Client: Which surface of the target does this binder cover?

Consultant: The target is the ribosomal silencing factor RsfS from Bacteria division WOR-3. The 78-residue minibinder lays its strands across a face made of target strands, neighbouring loops and a helical stretch. Every structure and change in binding discussed here is computed, not measured.

Client: Here is the target sequence: MLDNNLVTNSEILAKKLAALIEEKKGGDVLVFDLRGLSPIADFFVIATALSDVHVKTIANHISERESPQHIEGLTAATWVLLDFIDVVVHIFSRDAREFYGLERLWGDAPRVEYG

And the starting binder: PEELIRRFRELKEEIRREVEERGYIPEIEIDYEDENYGLLLLIADDPDPEKNLRYVYVVRLDIEEGYVAYQKGSFKER

In silico complex, binder last:
């Protein structure tokens, strides 16, 4: 039986990652709860960075504190993915976030309040 | 674990074949695999401008938890 009051390890991680992004001034940080909507992860964390240097600053800050299974950033730091398996972090430049529109795919997903 | 990896790779091949056969236009592809985990995330546009559709394909390999998962979605670009 699922207890609706339980906070899972993946939810704790997603909130921590969102907070780490905000510590380095990442913008428009959103956490999407994918449980029950997608089998690919429990949560997505999506954020905006101001420059390629800013993306790297955020990614390094995260990596020093939580070890992602994979980091993908071969596209000139316009979209960096940090894969924690149960949680996936996406850090976009502003233009890339709008152009790709990835968050629209899960527009019906609950948003997680963190804080 | 060898069967999960084979299934993961087969799903990726099926997705790539579908994208090619349907003429979808890839925009982004993230594809990695290591000893215990893997992920394909592919975003492609429908070539028909009247449809205004974008497709997302995701495949997850998780050997530690013992599964391969697949999802395809679509959404309006505008």
């Amino acid at each position: 039986m699922l207890d609706n009051n339980l906070v899972t390890n993946s939810e704790i991680l997603a909130k921590k990652l969102a907070a780490l992004i905000e510590e380095k001034k990442g913008g428009d940080v959103l956490v999407f709860d994918l449980r029950g909507l997608s089998p690919i992860a429990d949560f997505f964390v999506i954020a905006t960075a101001l420059s390629d240097v800013h993306v790297k600053t955020i990614a390094n800050h995260i990596s020093e504190r939580e070890s992602p299974q994979h980091i993908e950033g071969l596209t000139a730091a316009t979209w960096v993915l940090l894969d924690f398996i149960d949680v996936v972090v996406h850090i976009f430049s502003r233009d890339a976030r709008e152009f790709y529109g990835l968050e629209r795919l899960w527009g019906d997903a609950p948003r997680v309040e963190y804080g | 674990p060898e069967e999960l990896i084979r299934r993961f790779r087969e799903l990726k091949e099926e997705i790539r074949r579908e994208v090619e056969e349907r003429g979808y236009i890839p925009e982004i592809e993230i594809d990695y695999e290591d000893e215990n985990y893997g992920l394909l995330l592919l975003i492609a546009d429908d070539p028909d401008p009247e449809k205004n559709l974008r497709y997302v394909y995701v495949v997850r390999l998780d050997i530690e938890e013992g599964y391969v998962a697949y999802q395809k979605g679509s959404f309006k670009e505008r």

How should the binder mutant Y37I+I43V rank against that start?

Consultant: Far below it in predicted binding, so the start stays. In the starting binder, Tyr37 rests against target Gln69 and Ile85, and Ile43, also on the second strand, against target Trp79. The mutant has no reliable pose. Both side chains shrink, which may cost packing, but their effects can't be separated here.

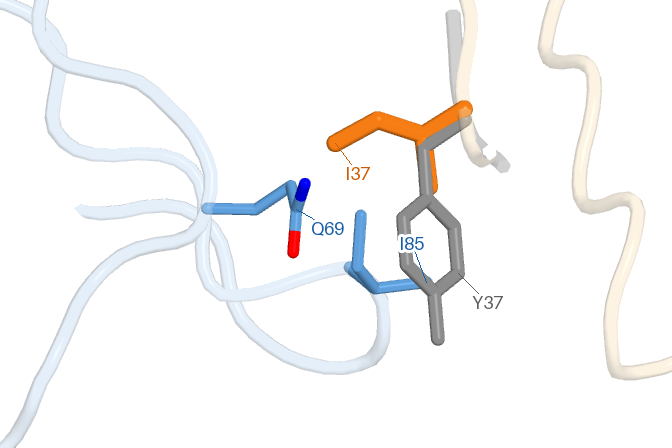
Y37I laid onto the earlier pose near target Gln69 and Ile85, with the old side chain gray, the new one orange and target residues blue. Throughout, dashed lines are the polar contacts of just the one model drawn; the text follows the consensus of the predictions, so the two can differ.

Client: Is D34E+Y70I an upgrade?

Consultant: Yes, a large predicted upgrade, and both swaps carry forward. Asp34, in a binder loop, hydrogen-bonds to target Gln69, while the longer Glu34 reaches His70 as well. Binder position 70, on the fourth strand, only grazes target Pro39 with either side chain. A close approach of like charges, binder Arg54 and target Arg104, also disappears. Glutamate's reach plausibly helps, though neither swap is tested alone.

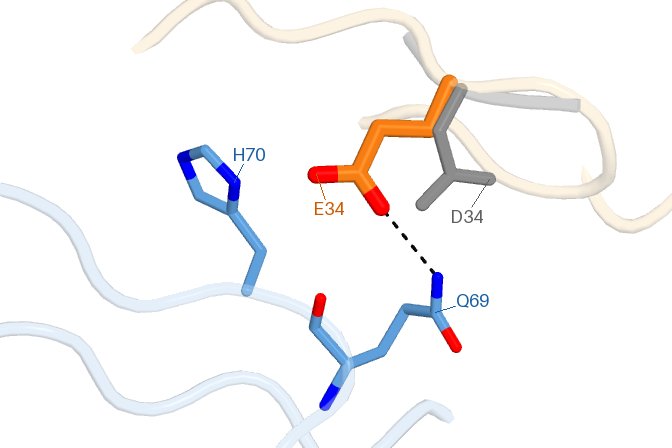
D34E with target Gln69 and His70.

Client: In which direction does R60T shift affinity?

Consultant: Sharply downward, by prediction, so it is dropped. From the binder's third strand, Arg60 forms a salt bridge with target Asp83, lies against Ile40 and Ile85, and hydrogen-bonds to their backbones. The mutant can't be placed with confidence, but a short, uncharged threonine seems unlikely to replace that network.

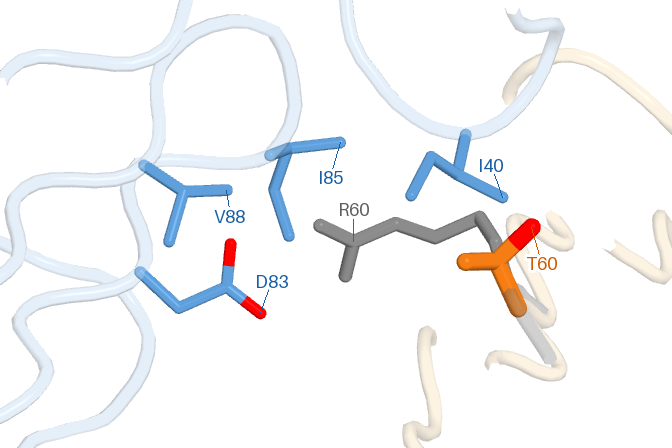
R60T laid onto the earlier pose, with target Ile40, Asp83, Ile85 and Val88.

Client: Describe the change in predicted affinity from L41H+A69L.

Consultant: Predicted affinity falls steeply, and neither swap stays. Binder Leu41, on the second strand, touches target Trp79, and binder Ala69, on the fourth, touches target Pro39. No dependable pose emerges afterward. Histidine may be too polar for its site, or leucine too bulky for the space alanine fills; either or both could be responsible.

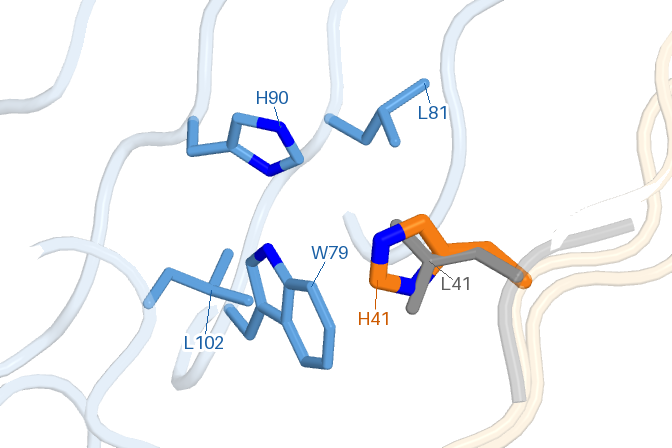
L41H with target Trp79, Leu81, His90 and Leu102.

Client: What would you expect V56D to do to binding strength?

Consultant: I'd expect it to weaken binding greatly, so valine stays. Val56, on the binder's third strand, sits against Leu102 and Leu105 in the target's helical stretch. The mutant's pose is unresolved, but burying a carboxylate among leucines would probably strip away its water without supplying a polar partner.

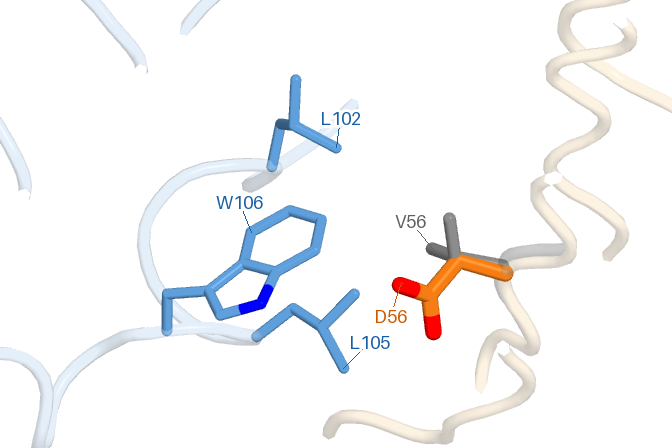
V56D laid onto the earlier pose, with target Leu102, Leu105 and Trp106.

Client: Is I28V+R54K predicted to improve on the best design so far?

Consultant: No, it is a predicted step backward and is set aside. Binder position 28, on the first strand, meets target Trp79 and Tyr100 as either isoleucine or valine. Binder Arg54, on the third, lies against target Phe99 and Tyr100 and hydrogen-bonds to their backbones, whereas lysine hardly reaches them. Losing arginine's broad hydrogen-bonding head is a plausible cause, but the smaller valine may contribute.

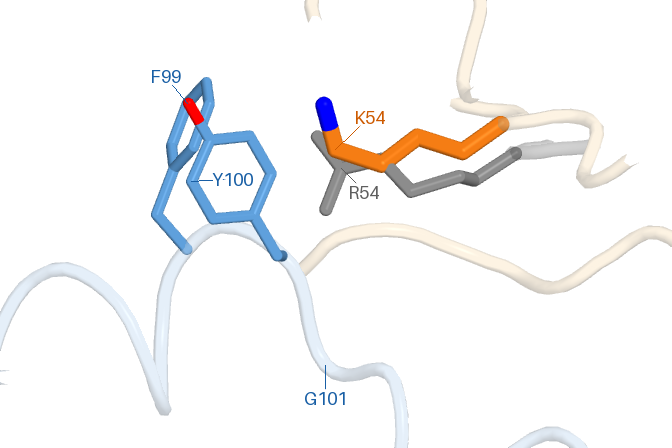
R54K with target Phe99, Tyr100 and Gly101.

Client: Where should I43Y rank against the best design so far?

Consultant: Below it in modelled binding, so isoleucine remains. Binder Ile43 contacts target Trp79 and Tyr100. Tyrosine keeps Tyr100 but trades Trp79 for Leu102. That suggests a branched aliphatic side chain fits beside the tryptophan better than a long ring with a polar tip.

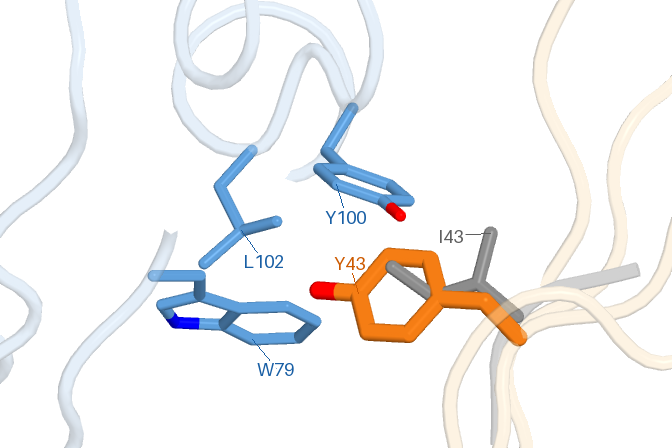
I43Y with target Trp79, Tyr100 and Leu102.

Client: Is Y37I on its own an upgrade?

Consultant: Yes, a large predicted upgrade, giving the best design so far. Binder Ile37 keeps tyrosine's contacts with target Gln69 and Ile85 and adds Asp83. Nearby, binder Tyr32 gains packing against target Glu72 and Leu81, and binder Glu34 against target His70. Some contacts go: Glu34's hydrogen bond to target Gln69, binder Leu39's contact with target Leu81, and binder Arg60's packing against target Ile85.

The smaller side chain may let its neighbours settle closer. It also casts suspicion on I43V in the earlier pairing, although that mutant lacked D34E+Y70I, so the comparison is imperfect.

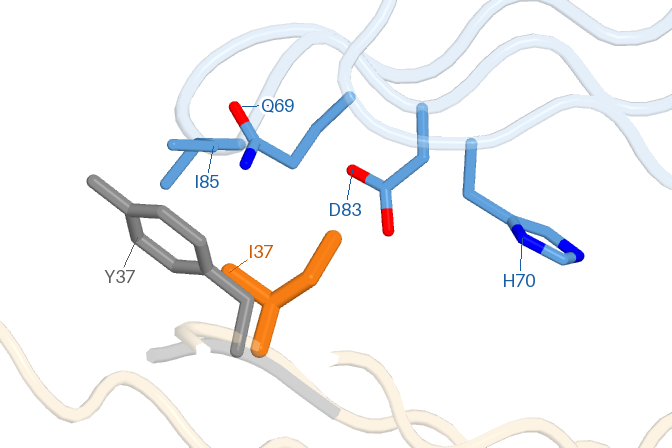
Y37I with target Gln69, His70, Asp83 and Ile85.

Client: Which way does G73M move affinity?

Consultant: Far downward in the prediction, so glycine is kept. Gly73, on the binder's fourth strand, only brushes target Leu105. Methionine presses against Leu105 and Trp106, while binder Gln71 gains contact with target Ser38 and Pro39 and a hydrogen bond to the backbone of Leu37. These added contacts don't explain the loss.

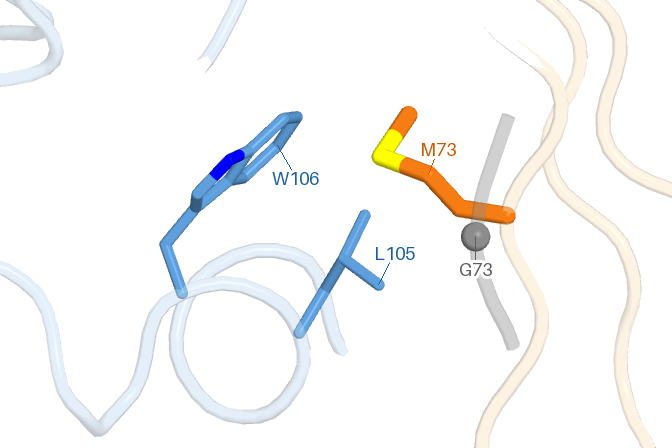
G73M with target Leu105 and Trp106.

Client: How does predicted affinity change with F75R?

Consultant: Predicted affinity falls a long way, and the swap is discarded. Phe75, on the binder's fourth strand, lies against target Gly101, Arg104 and Leu105. With arginine the pose shifts, and the new side chain forms salt bridges with target Asp42 and Asp86 and a hydrogen bond to the backbone of Pro39. Binder Gln71 picks up target Trp106, but binder Ile30, Leu41 and Ile43 lose target Glu72, Trp79 and Tyr100, respectively. The salt bridges apparently can't repay the lost packing.

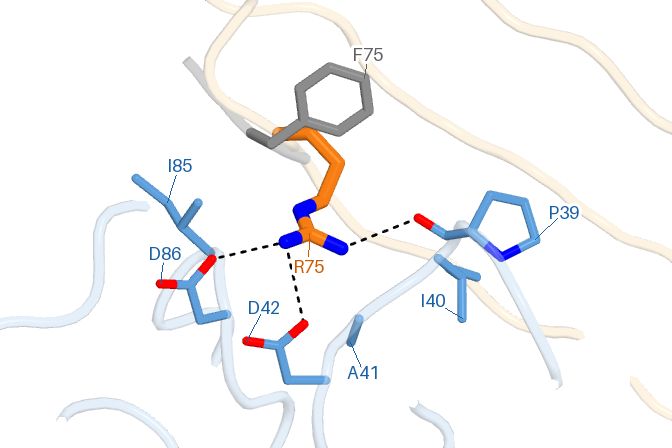
F75R with the old binder laid onto the new pose, near target Pro39, Asp42 and Asp86.

Client: What, if anything, should F75Q do to binding?

Consultant: It is expected to weaken binding severely, so phenylalanine stays. Glutamine touches target Leu105 and hydrogen-bonds to its backbone, but gives up Gly101 and Arg104. Binder Ile43 again loses target Tyr100, though binder Gln71 gains target Ser38 and Pro39. Since a neutral replacement also fares badly, the missing hydrophobic ring probably matters beyond any effect of charge.

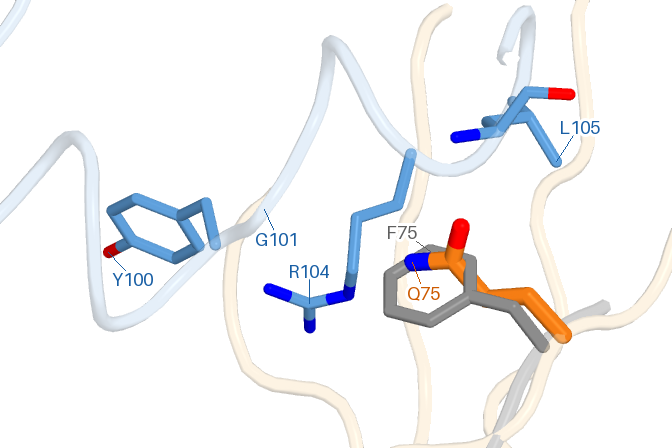
F75Q with target Tyr100, Gly101, Arg104 and Leu105.

Client: Is V58M an improvement on the best design so far?

Consultant: Yes, a predicted improvement, and it carries forward. Val58, on the binder's third strand, reaches only target Ile40. Methionine keeps that contact and extends to Phe44 and Trp106, while binder Gln71 gains packing against target Ser38. The longer nonpolar chain seems to fill hydrophobic space that valine leaves open.

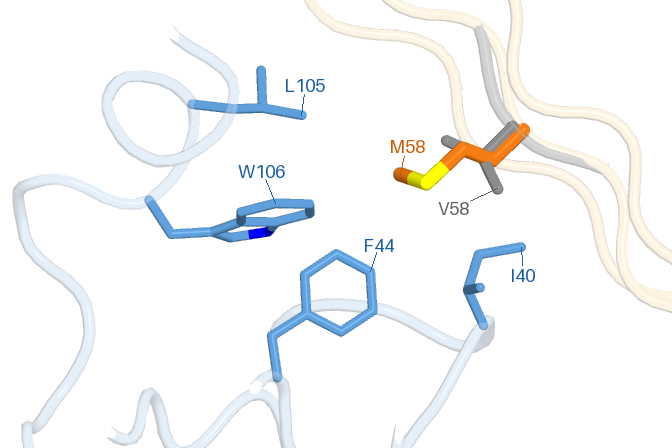
V58M with target Ile40, Phe44, Leu105 and Trp106.

Client: How should M58L rank against that design?

Consultant: About level in predicted binding, so methionine stays. Leucine keeps target Ile40 and Trp106 but loses Phe44, and the backbone of binder Lys76 gains a hydrogen bond to target Arg104. Reaching Trp106, which leucine and methionine both do, may matter more than touching Phe44, though the new bond could be compensating.

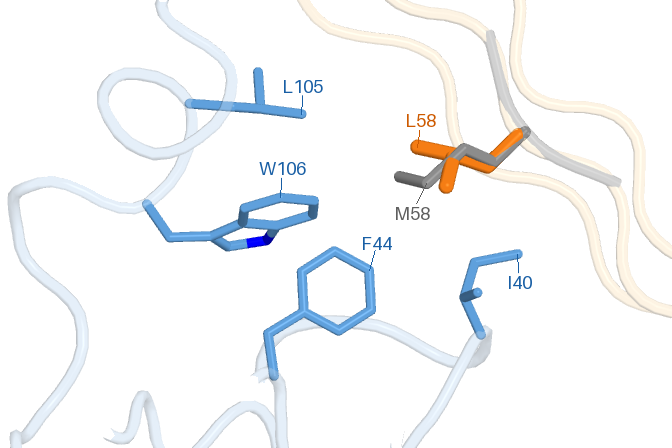
M58L with target Ile40, Phe44, Leu105 and Trp106.

Client: Is R60W an upgrade?

Consultant: No, it is a large predicted downgrade and is not kept. Binder Arg60 still pairs with target Asp83 and bonds to the backbones of Ile40 and Ile85; the tryptophan mutant has no trustworthy pose. With small threonine and bulky tryptophan both faring poorly, this site appears to need arginine's charge and hydrogen-bond donors more than sheer volume.

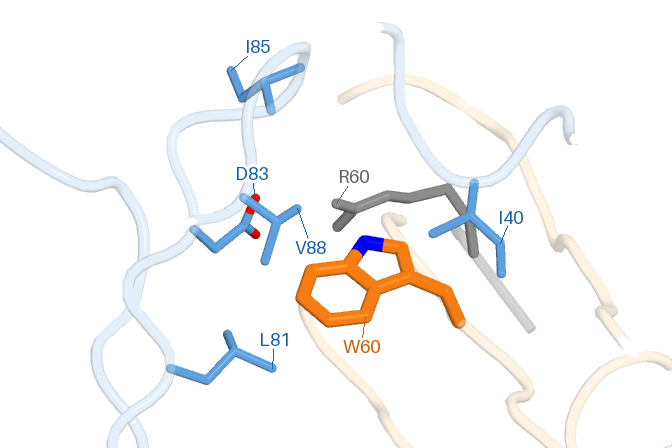
R60W with target Ile40, Leu81, Asp83, Ile85 and Val88.

Client: Predict the direction in which Q71E+F75R shifts affinity.

Consultant: Steeply downward, as computed, so both swaps are left behind. Gln71, on the binder's fourth strand, hydrogen-bonds to target Ser38 and touches Ser38 and Ile40; glutamate keeps only the Ser38 interactions. Binder Arg75 touches target Leu105 and bonds to its backbone, but lacks phenylalanine's contacts with Gly101 and Arg104. Binder Ile43 loses target Tyr100 too. F75R was damaging alone in an earlier design and could account for this, leaving Q71E's effect unknown.

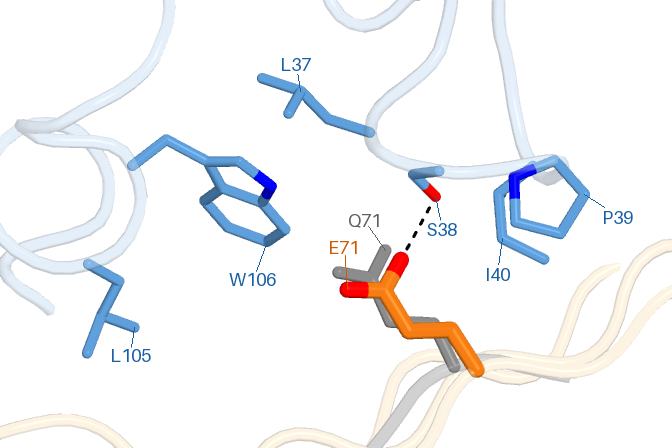
Q71E with target Leu37, Ser38, Pro39 and Ile40.

Client: What would you expect from Y32F+L41R?

Consultant: Much weaker predicted binding, so neither swap is adopted. Tyr32, on the binder's first strand, nestles against target His70, Glu72, Leu81 and Asp83 and hydrogen-bonds to Asp83, while binder Leu41 meets target Trp79. The mutant's placement is too uncertain to read. Phenylalanine lacks the hydroxyl, and arginine brings charge to a nonpolar contact, so either could hurt. Both mutants that replace Leu41 fare badly, but neither isolates it.

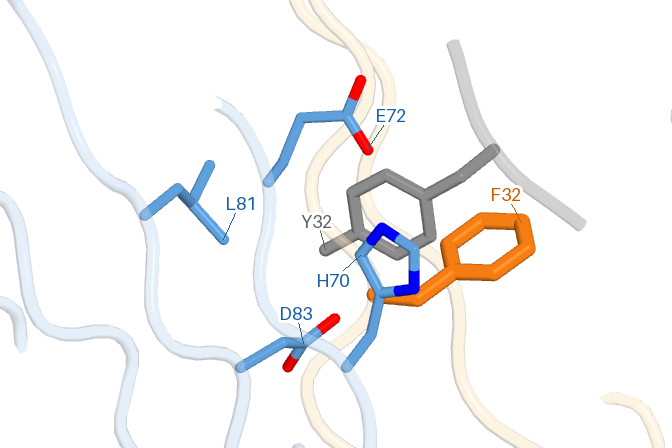
Y32F laid onto the earlier pose, with target His70, Glu72, Leu81 and Asp83.

Client: Which design is best overall?

Consultant: The one carrying D34E+Y37I+V58M+Y70I. Its predicted binding is far better than the start's, and its interface is modelled with confidence.

Its sequence is: PEELIRRFRELKEEIRREVEERGYIPEIEIDYEEENIGLLLLIADDPDPEKNLRYVYMVRLDIEEGYVAIQKGSFKER

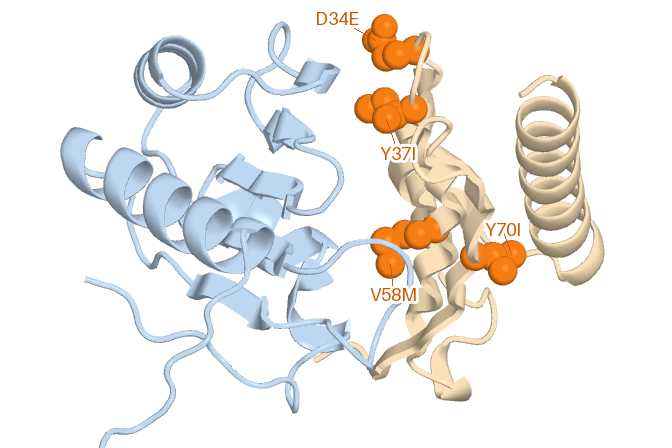
The whole final complex, with the target pale blue, the binder pale orange and the side chains that differ from the start as orange spheres.

Client: What does this target want from a binder?

Consultant: The predictions favor a fitted hydrophobic sheet. Binder Ile28, Ile30, Leu41 and Ile43 gather around target Trp79, and binder Val56 and Phe75 cover target Leu105. Methionine or leucine at binder position 58 reaches target Trp106, and isoleucine at binder position 37 sits compactly beside target Ile85.

They also favor specific polar partners around that sheet, most clearly binder Arg60 for target Asp83 and the nearby loop backbones. Binder Tyr32 bonding to target Asp83, Glu34 to target His70, and Arg54 to the backbones of target Phe99 and Tyr100 look worth keeping, though that evidence comes from paired swaps.

On the binder, the predictions advise against charge at 56, polar replacements for Phe75, giving up Arg60, tyrosine at 43 and methionine at 73. An extra contact or salt bridge is not enough by itself to improve predicted binding.